# Reshaping a nanobody's interface with ThiS

The surface of the sulfur carrier protein ThiS covered by this nanobody consists of short strands, their neighboring loops and the start of the C-terminal tail. It mixes small and hydrophobic side chains with acidic ones.

Target sequence: MNISVNGEPRQVAPGTPLDDVVRTLTAAPSGVAAALNETVVPRTRWSSTSLAEGDRVEILTAVQGG

Starting nanobody: QVQLQESGGGLEQPGGSLRLSCATSGVGLVPVADGWYRQAPGKQRELVATFGLAGRTYYADFVEGRFTISRDNAKNTVYLQMNGLRPEDTAVYYCHAEMYNLDTEIESDYWGQGTQVTVSS

This is the structural model for those sequences.
């Protein structure tokens, strides 16, 4: 099935959890947030959130600094 | 403590250009949406432009293609490029950010103090 990740097309298996997509993009998920169709999904729900055809995933990085 | 610091306002002639900047600070916060609002004397604050997830943009009808919102993620800065300025664009321009806190999992709204844009006739 086809989704987008940060605006880039990606094919994943049906029923792929959001957690799998995040972990393929970063080894350090503690510093990122993930949004599905413009709604932030809390980290505790990534493994229970199944992706569907046409879903839009955004991996968002926290502000660095201070 | 989240801080939004606007800059780039000033006095300009009709037809001129200005670029507003809004730098965001706040460790552990994720920008979800950014926007620019304006308030002229005696009027209510009104939306000018928004920059959302995936770079989706919205502009108020009065912008008429003259302004462009953008974001530099490396600098945590949002911009408003203002071209074709008109006297009716005279206002205080405020930046706005929706930020997601990674620790508390709460989204909150933050506002800058505003920067004056004045377009003379």
């Amino acid at each position: 099935m086809n989704i987008s990740v940060n605006g880039e097309p990606r094919q994943v298996a049906p029923g792929t959890p959001l957690d799998d997509v995040v972990r393929t993009l970063t080894a350090a998920p503690s510093g990122v947030a993930a949004a599905l169709n413009e709604t932030v999904v809390p980290r505790t729900r990534w493994s229970s959130t199944s992706l569907a055809e046409g879903d839009r995933v955004e991996i968002l990085t926290a502000v660095q600094g201070g | 403590q989240v801080q939004l610091q606007e800059s780039g306002g000033g006095l300009e002639q009709p037809g001129g250009s200005l670029r507003l900047s809004c730098a965001t600070s706040g460790v552990g916060l994720v920008p979800v949406a950014d926007g620019w609002y304006r308030q002229a004397p005696g009027k209510q604050r009104e939306l000018v432009a928004t920059f959302g997830l995936a770079g989706r943009t919205y502009y108020a009808d009065f912008v008429e293609g003259r302004f462009t919102i953008s974001r530099d993620n490396a600098k945590n800065t949002v911009y408003l490029q203002m071209n074709g300025l008109r006297p009716e664009d005279t206002a205080v321009y405020y930046c706005h950010a929706e930020m997601y806190n990674l620790d508390t999992e709460i989204e909150s709204d933050y506002w800058g103090q505003g920067t004056q844009v004045t377009v003379s006739s």

All structures and binding effects here are computed, not measured. Numbering runs sequentially along each chain and follows no antibody scheme. Each step makes substitutions in the baseline, the best nanobody so far, and is compared with it.

## 1. V27G/L53R

With V27G/L53R, predicted binding deteriorates. In the baseline, V27 in CDR1 rests against target G65, and L53 in CDR2 against target E38 and L60. Glycine removes a side chain, while arginine brings charge to a partly hydrophobic spot. Either could hurt, but the variant cannot be placed reliably.

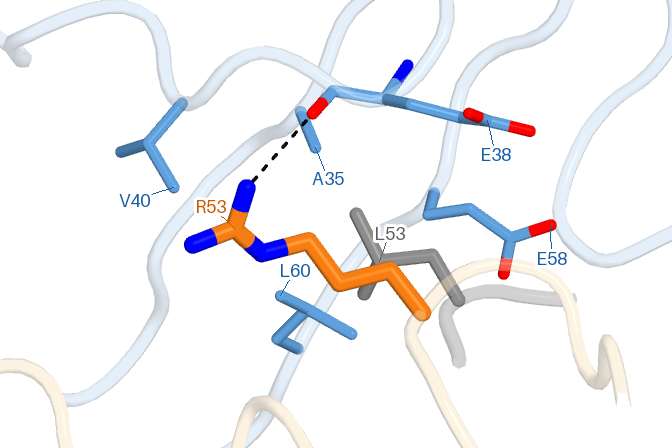
L53R near target E38, E58 and L60, with the old side chain gray, the new one orange and target residues blue. Only one of the repeated predictions is pictured each time, with dashes for its possible hydrogen bonds; only those that persist from model to model count as bonds in the text.

## 2. L53V/L102W

In the L53V/L102W variant, modelled recognition of ThiS is poorer. L102 in CDR3 lies against target G31, V32 and A33. Tryptophan may be too bulky there, or valine too short at position 53. The binding geometry is too uncertain to tell.

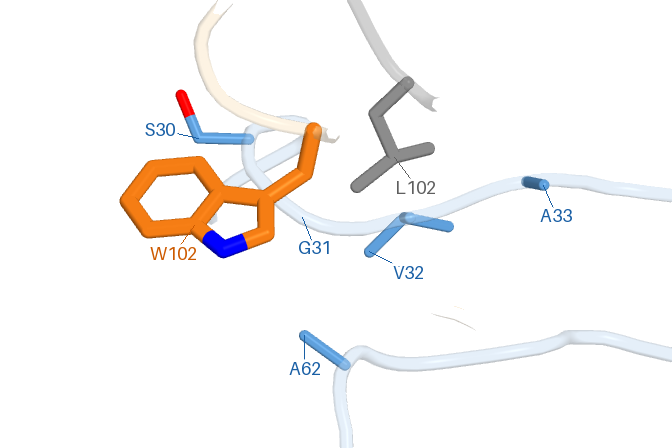
L102W beside target G31, V32 and A33.

## 3. R56Y/E105M

R56Y/E105M leaves predicted binding about where it was. Binder R56 in CDR2 forms a salt bridge with target E38 but also sits near the target's own R56, so removing its charge may sacrifice an attraction while easing a repulsion. E105 in CDR3 touches target P42. The new contacts are unresolved, and the baseline stays.

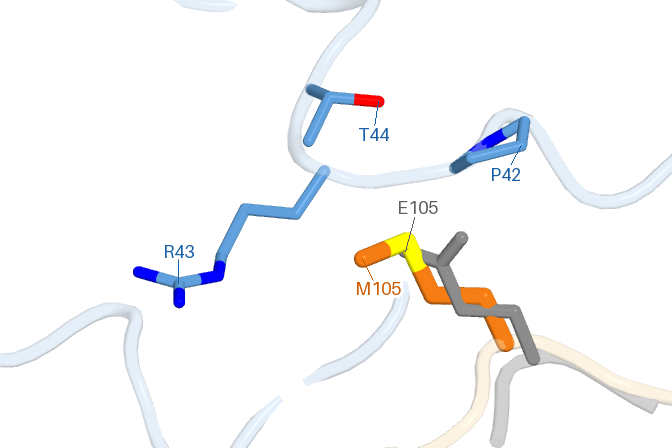
E105M near target P42, R43 and T44.

## 4. T57K/E107L

For T57K/E107L, computed binding is essentially unchanged. Position 57 in CDR2 makes no lasting contact as threonine or lysine. E107 in CDR3 grazes target V40, and leucine fails to engage it consistently. With no new contact to show for it, the pair is set aside.

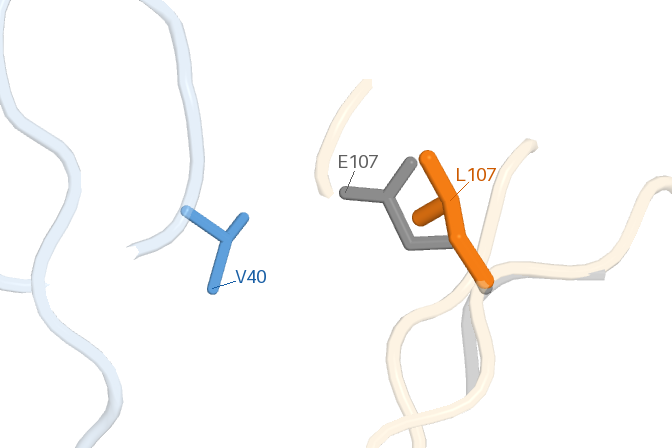
E107L with target V40.

## 5. L53F/L102F

The L53F/L102F variant is predicted to recognize ThiS less well, and has no dependable pose. Both interface leucines become aromatic while staying hydrophobic, which suggests that shape matters at one or both sites.

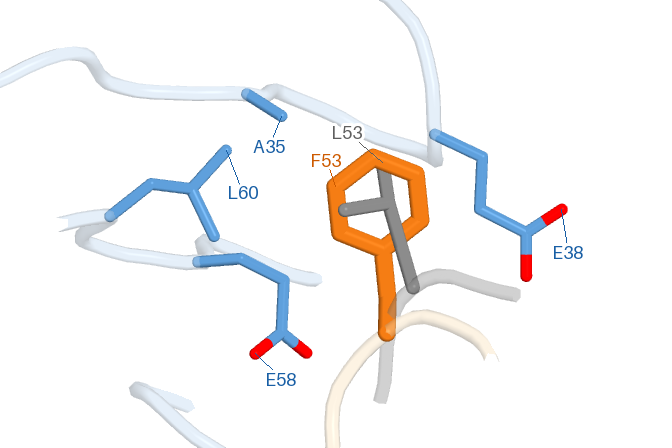
L53F among target A35, E38, E58 and L60.

## 6. G28R/L102Y

Predicted binding goes down with G28R/L102Y. G28 in CDR1 only brushes target A62 and V63, and arginine adds bulk while restricting the backbone. Tyrosine again puts a ring by target G31 to A33. Crowding is plausible, though the complex is too poorly defined to show it.

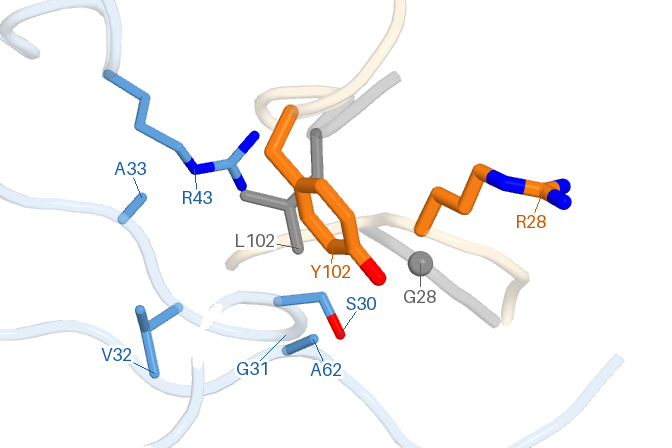
L102Y and G28R with target G31, V32, A33 and A62.

## 7. L29V/P31I

With L29V/P31I, predicted binding improves. In CDR1, V29 keeps the backbone-to-backbone hydrogen bond that leucine makes with target V63, and also nestles against that residue. I31 touches V63 as proline does. Valine and isoleucine both favor extended backbones and may suit this hydrophobic stretch of the tail. The pair becomes the baseline.

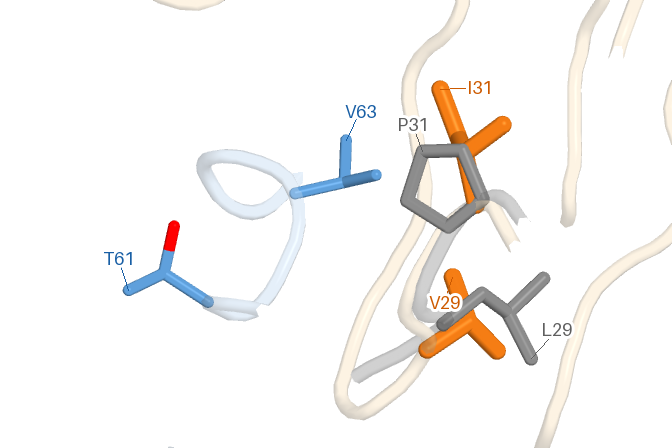
L29V and P31I beside target T61 and V63.

## 8. L53Q/Y100S

In the L53Q/Y100S variant, modelled recognition is far poorer. Baseline L53 touches target E38, E58 and L60, while Y100 in CDR3 covers target A33 and V40. Both replacements are polar, and serine is much smaller. Lost hydrophobic burial is a likely cause, although no trustworthy pose emerges.

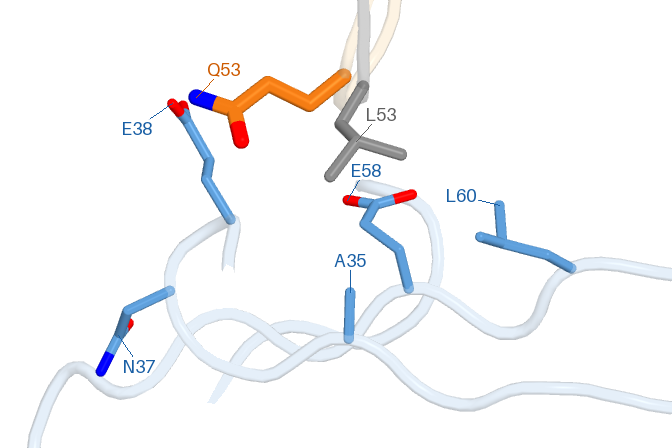
L53Q, laid onto the earlier design's pose, near target E38, E58 and L60.

## 9. Y100I/L102S

Computed binding falls sharply with Y100I/L102S. The original side chains meet the target on either side of its A33. Isoleucine lacks the broad ring and serine lacks leucine's reach, so the patch may be left exposed. Where this variant sits is unclear.

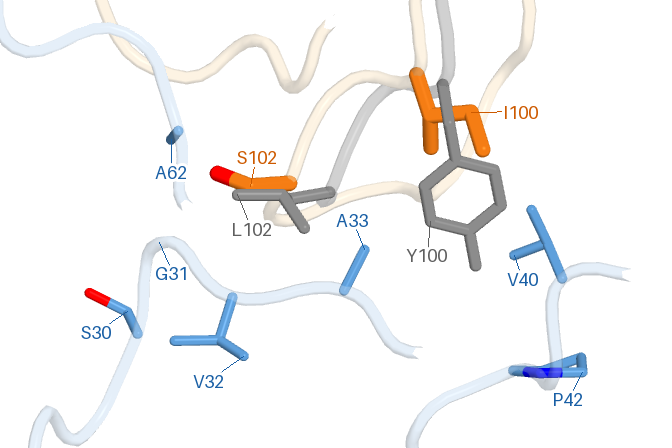
L102S and Y100I with target G31, V32, A33 and V40.

## 10. G26Y/V32L

With G26Y/V32L, predicted binding deteriorates. G26 in CDR1 skims target V63 through G66, whereas tyrosine skims only V63. L32, also in CDR1, meets target V40 more fully than valine does, but binder V30 loses target T61 and binder E105 loses target P42. A local gain apparently comes at a cost elsewhere.

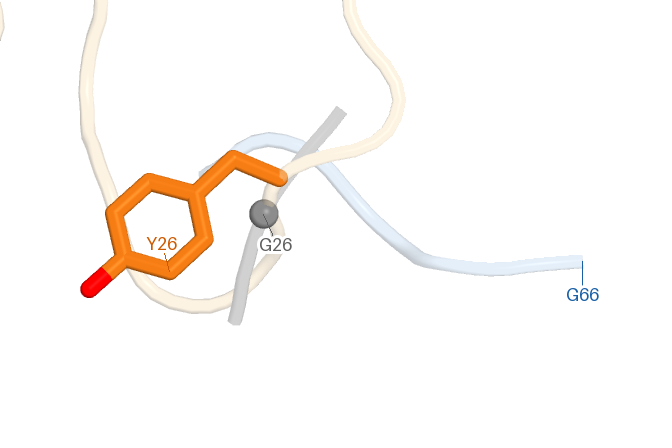
G26Y near target G66.

## 11. V29T/R56Y

The V29T/R56Y variant shows poorer predicted recognition. Threonine resembles valine in shape but swaps a methyl for a hydroxyl, and it retains only the backbone hydrogen bond to target V63. Y56 leans on target E38 without a salt bridge. Since R56Y is part of a neutral pair in step 3, suspicion falls on T29, though the backgrounds differ.

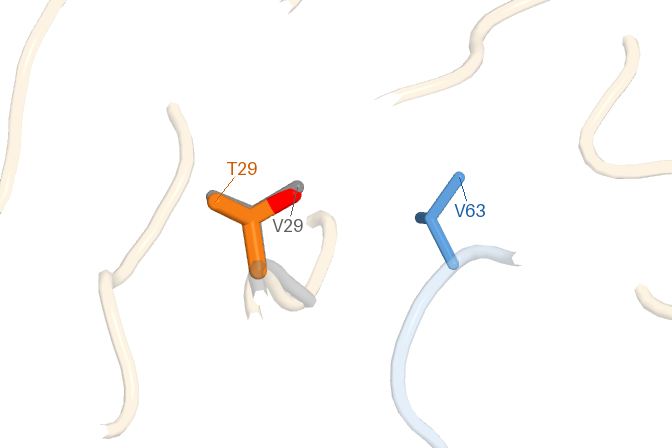
V29T beside target V63.

## 12. V30P/L102M

Predicted binding drops steeply with V30P/L102M. V30 in CDR1 reaches target A33, L60, T61 and A62, linking the strands to the tail. Proline could distort that loop, while flexible methionine may fit target G31 to A33 less snugly than leucine. The modelling settles on no clear arrangement.

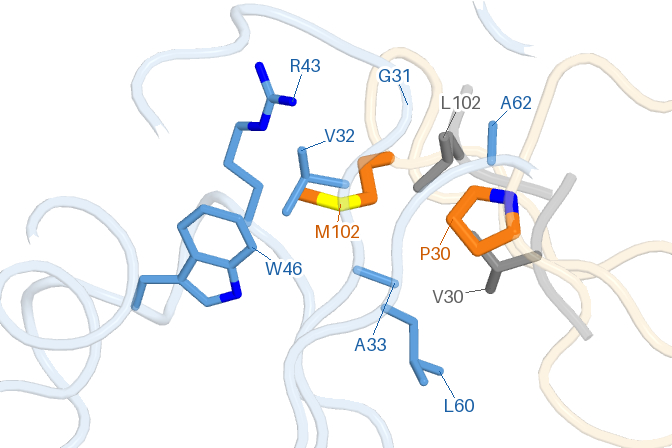
V30P and L102M with target G31, A33, L60 and A62.

## 13. Y100F/L102N

With Y100F/L102N, computed binding deteriorates greatly. Phenylalanine preserves the ring that covers target A33 and V40, dropping only the hydroxyl. Asparagine is near leucine in size but polar, making it the likelier culprit. With both changed and the pose uncertain, the hydroxyl's role remains open.

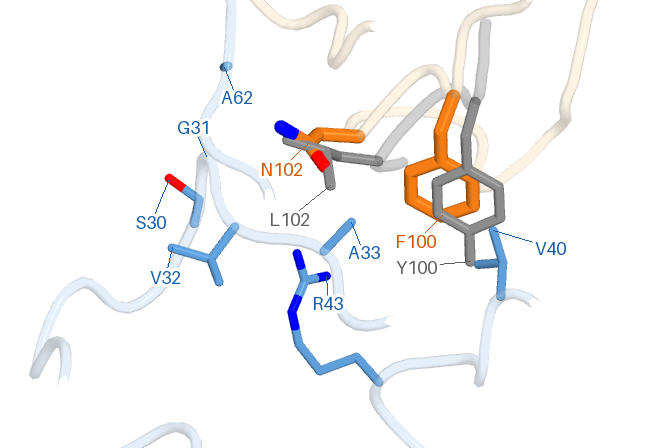
L102N and Y100F near target G31, V32, A33 and V40.

## 14. A54Y/Y100V

In the A54Y/Y100V variant, predicted recognition is much poorer. A54 in CDR2 just reaches target E58, and a tyrosine may not fit there. Valine at 100 offers little to spread over target A33 and V40. Neither explanation can be checked against a reliable structure.

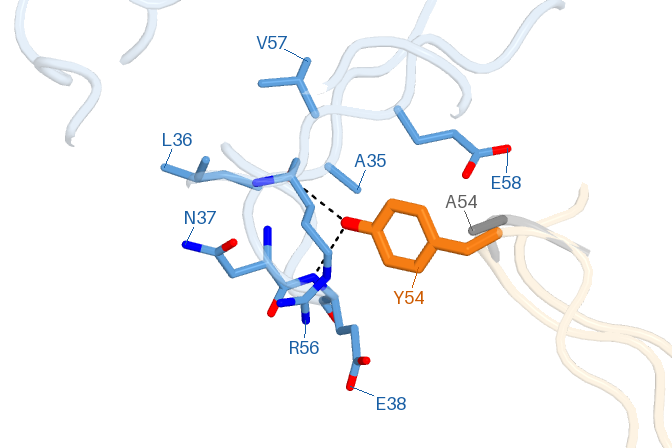
A54Y near target N37, E38, R56 and E58.

## 15. I31P/A33S

Modelled binding goes down with I31P/A33S. The restored proline still touches target V63, and binder position 33 in CDR1 has no stable contact before or after. Binder V30, however, loses target T61. A subtle loop shift could be responsible, caused by either substitution.

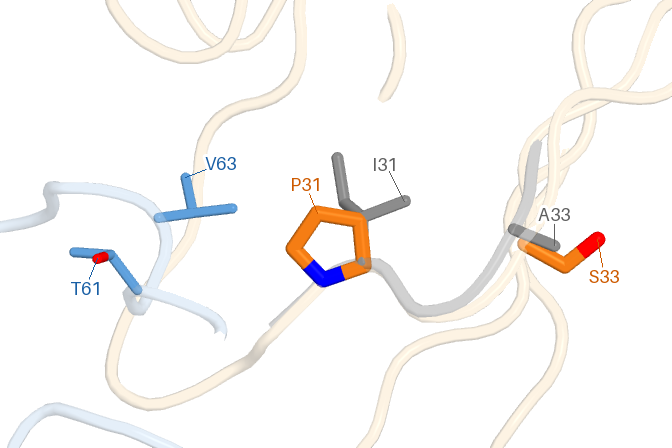
I31P and A33S with target T61 and V63.

## 16. L53I/E105I

With L53I/E105I, predicted binding weakens. I53 keeps target E38 and E58 but trades L60 for A35, and I105 only grazes target P42. Binder A54 moves against target E58, while binder V30 loses target T61. Even moving leucine's branch point may therefore disturb the fit, though position 105 could contribute.

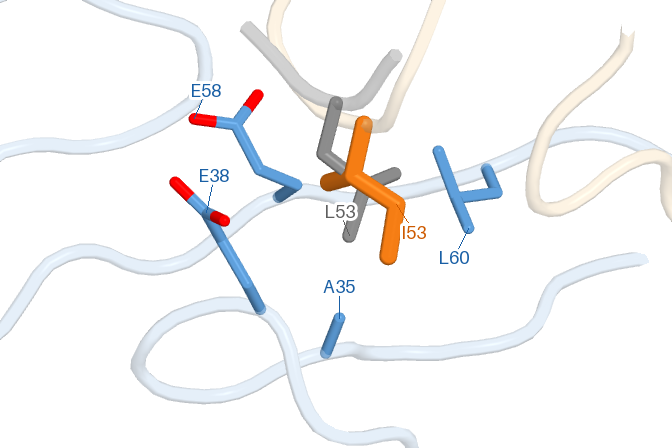
L53I among target A35, E38, E58 and L60.

## 17. A54G/E107F

The A54G/E107F variant has improved predicted recognition. F107 settles against target V40, which glutamate only grazes. A ring may span a gap that leucine in step 4 does not. G54, like alanine, lightly touches target E58, and binder E105 loses target P42. The new hydrophobic contact is a plausible source of the gain, and both substitutions enter the baseline.

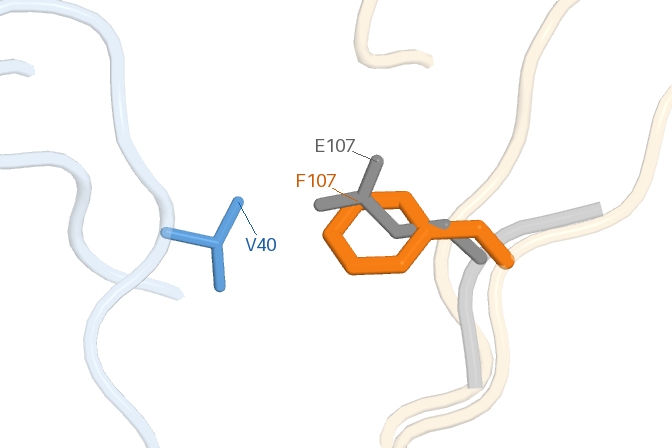
E107F beside target V40.

## 18. D34N/M99L

Predicted binding goes up with D34N/M99L. Neither position 34 in CDR1 nor 99 in CDR3 holds a target contact, before or after. Yet the backbone of binder G54 gains a hydrogen bond to target E58. Removing a charge and changing a hydrophobic side chain may reposition the loops, but the contacts do not show how. Both are kept.

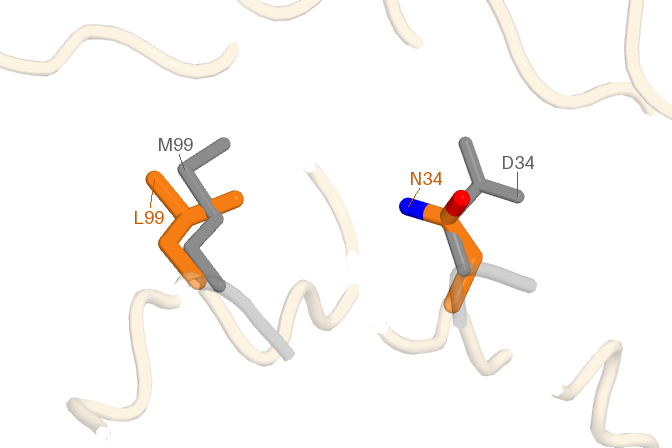
D34N and M99L, with no target residue close enough to be drawn.

## The resulting nanobody

The best design carries L29V/P31I/D34N/A54G/M99L/E107F. It is predicted to bind far better than the starting nanobody, with moderate confidence in the modelled interface.

Final sequence: QVQLQESGGGLEQPGGSLRLSCATSGVGVVIVANGWYRQAPGKQRELVATFGLGGRTYYADFVEGRFTISRDNAKNTVYLQMNGLRPEDTAVYYCHAELYNLDTEIFSDYWGQGTQVTVSS

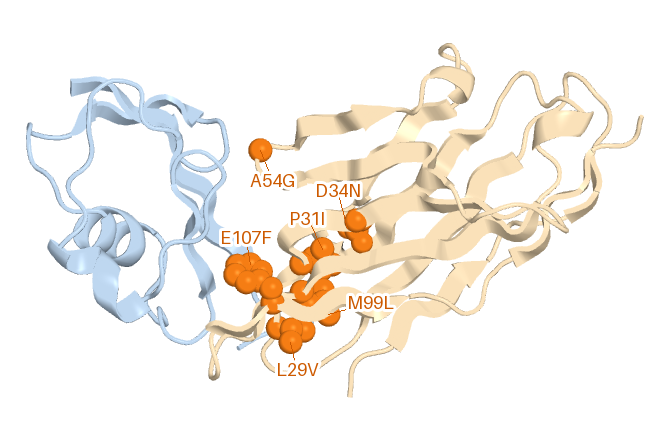
The final complex, with ThiS pale blue, the nanobody pale orange and side chains that differ from the start as orange spheres.

## What ThiS wants from a binder

The predictions favor closely fitted hydrophobic side chains. In CDR1, that means V29 and I31 against target V63, with a backbone hydrogen bond from position 29, and V30 against target A33, L60 and T61. Framework N76 also touches target V63.

In CDR2, they favor leucine at 53 against target E38 and L60, and glycine at 54, whose backbone bonds to target E58. Binder R56 supplies a salt bridge to target E38, though it may be replaceable.

In CDR3, they favor Y100 over target A33 and V40, L102 against target G31 to A33, and an aromatic F107 on target V40. Away from the contacts, N34 and L99 are favored together.

Avoid polar or differently shaped replacements at 53, 100 and 102, since every variant altering them is predicted to bind worse. Be wary too of proline at 30 and of bulk at 26, 28 or 54. All substitutions come in pairs, so these preferences for single positions remain inferences.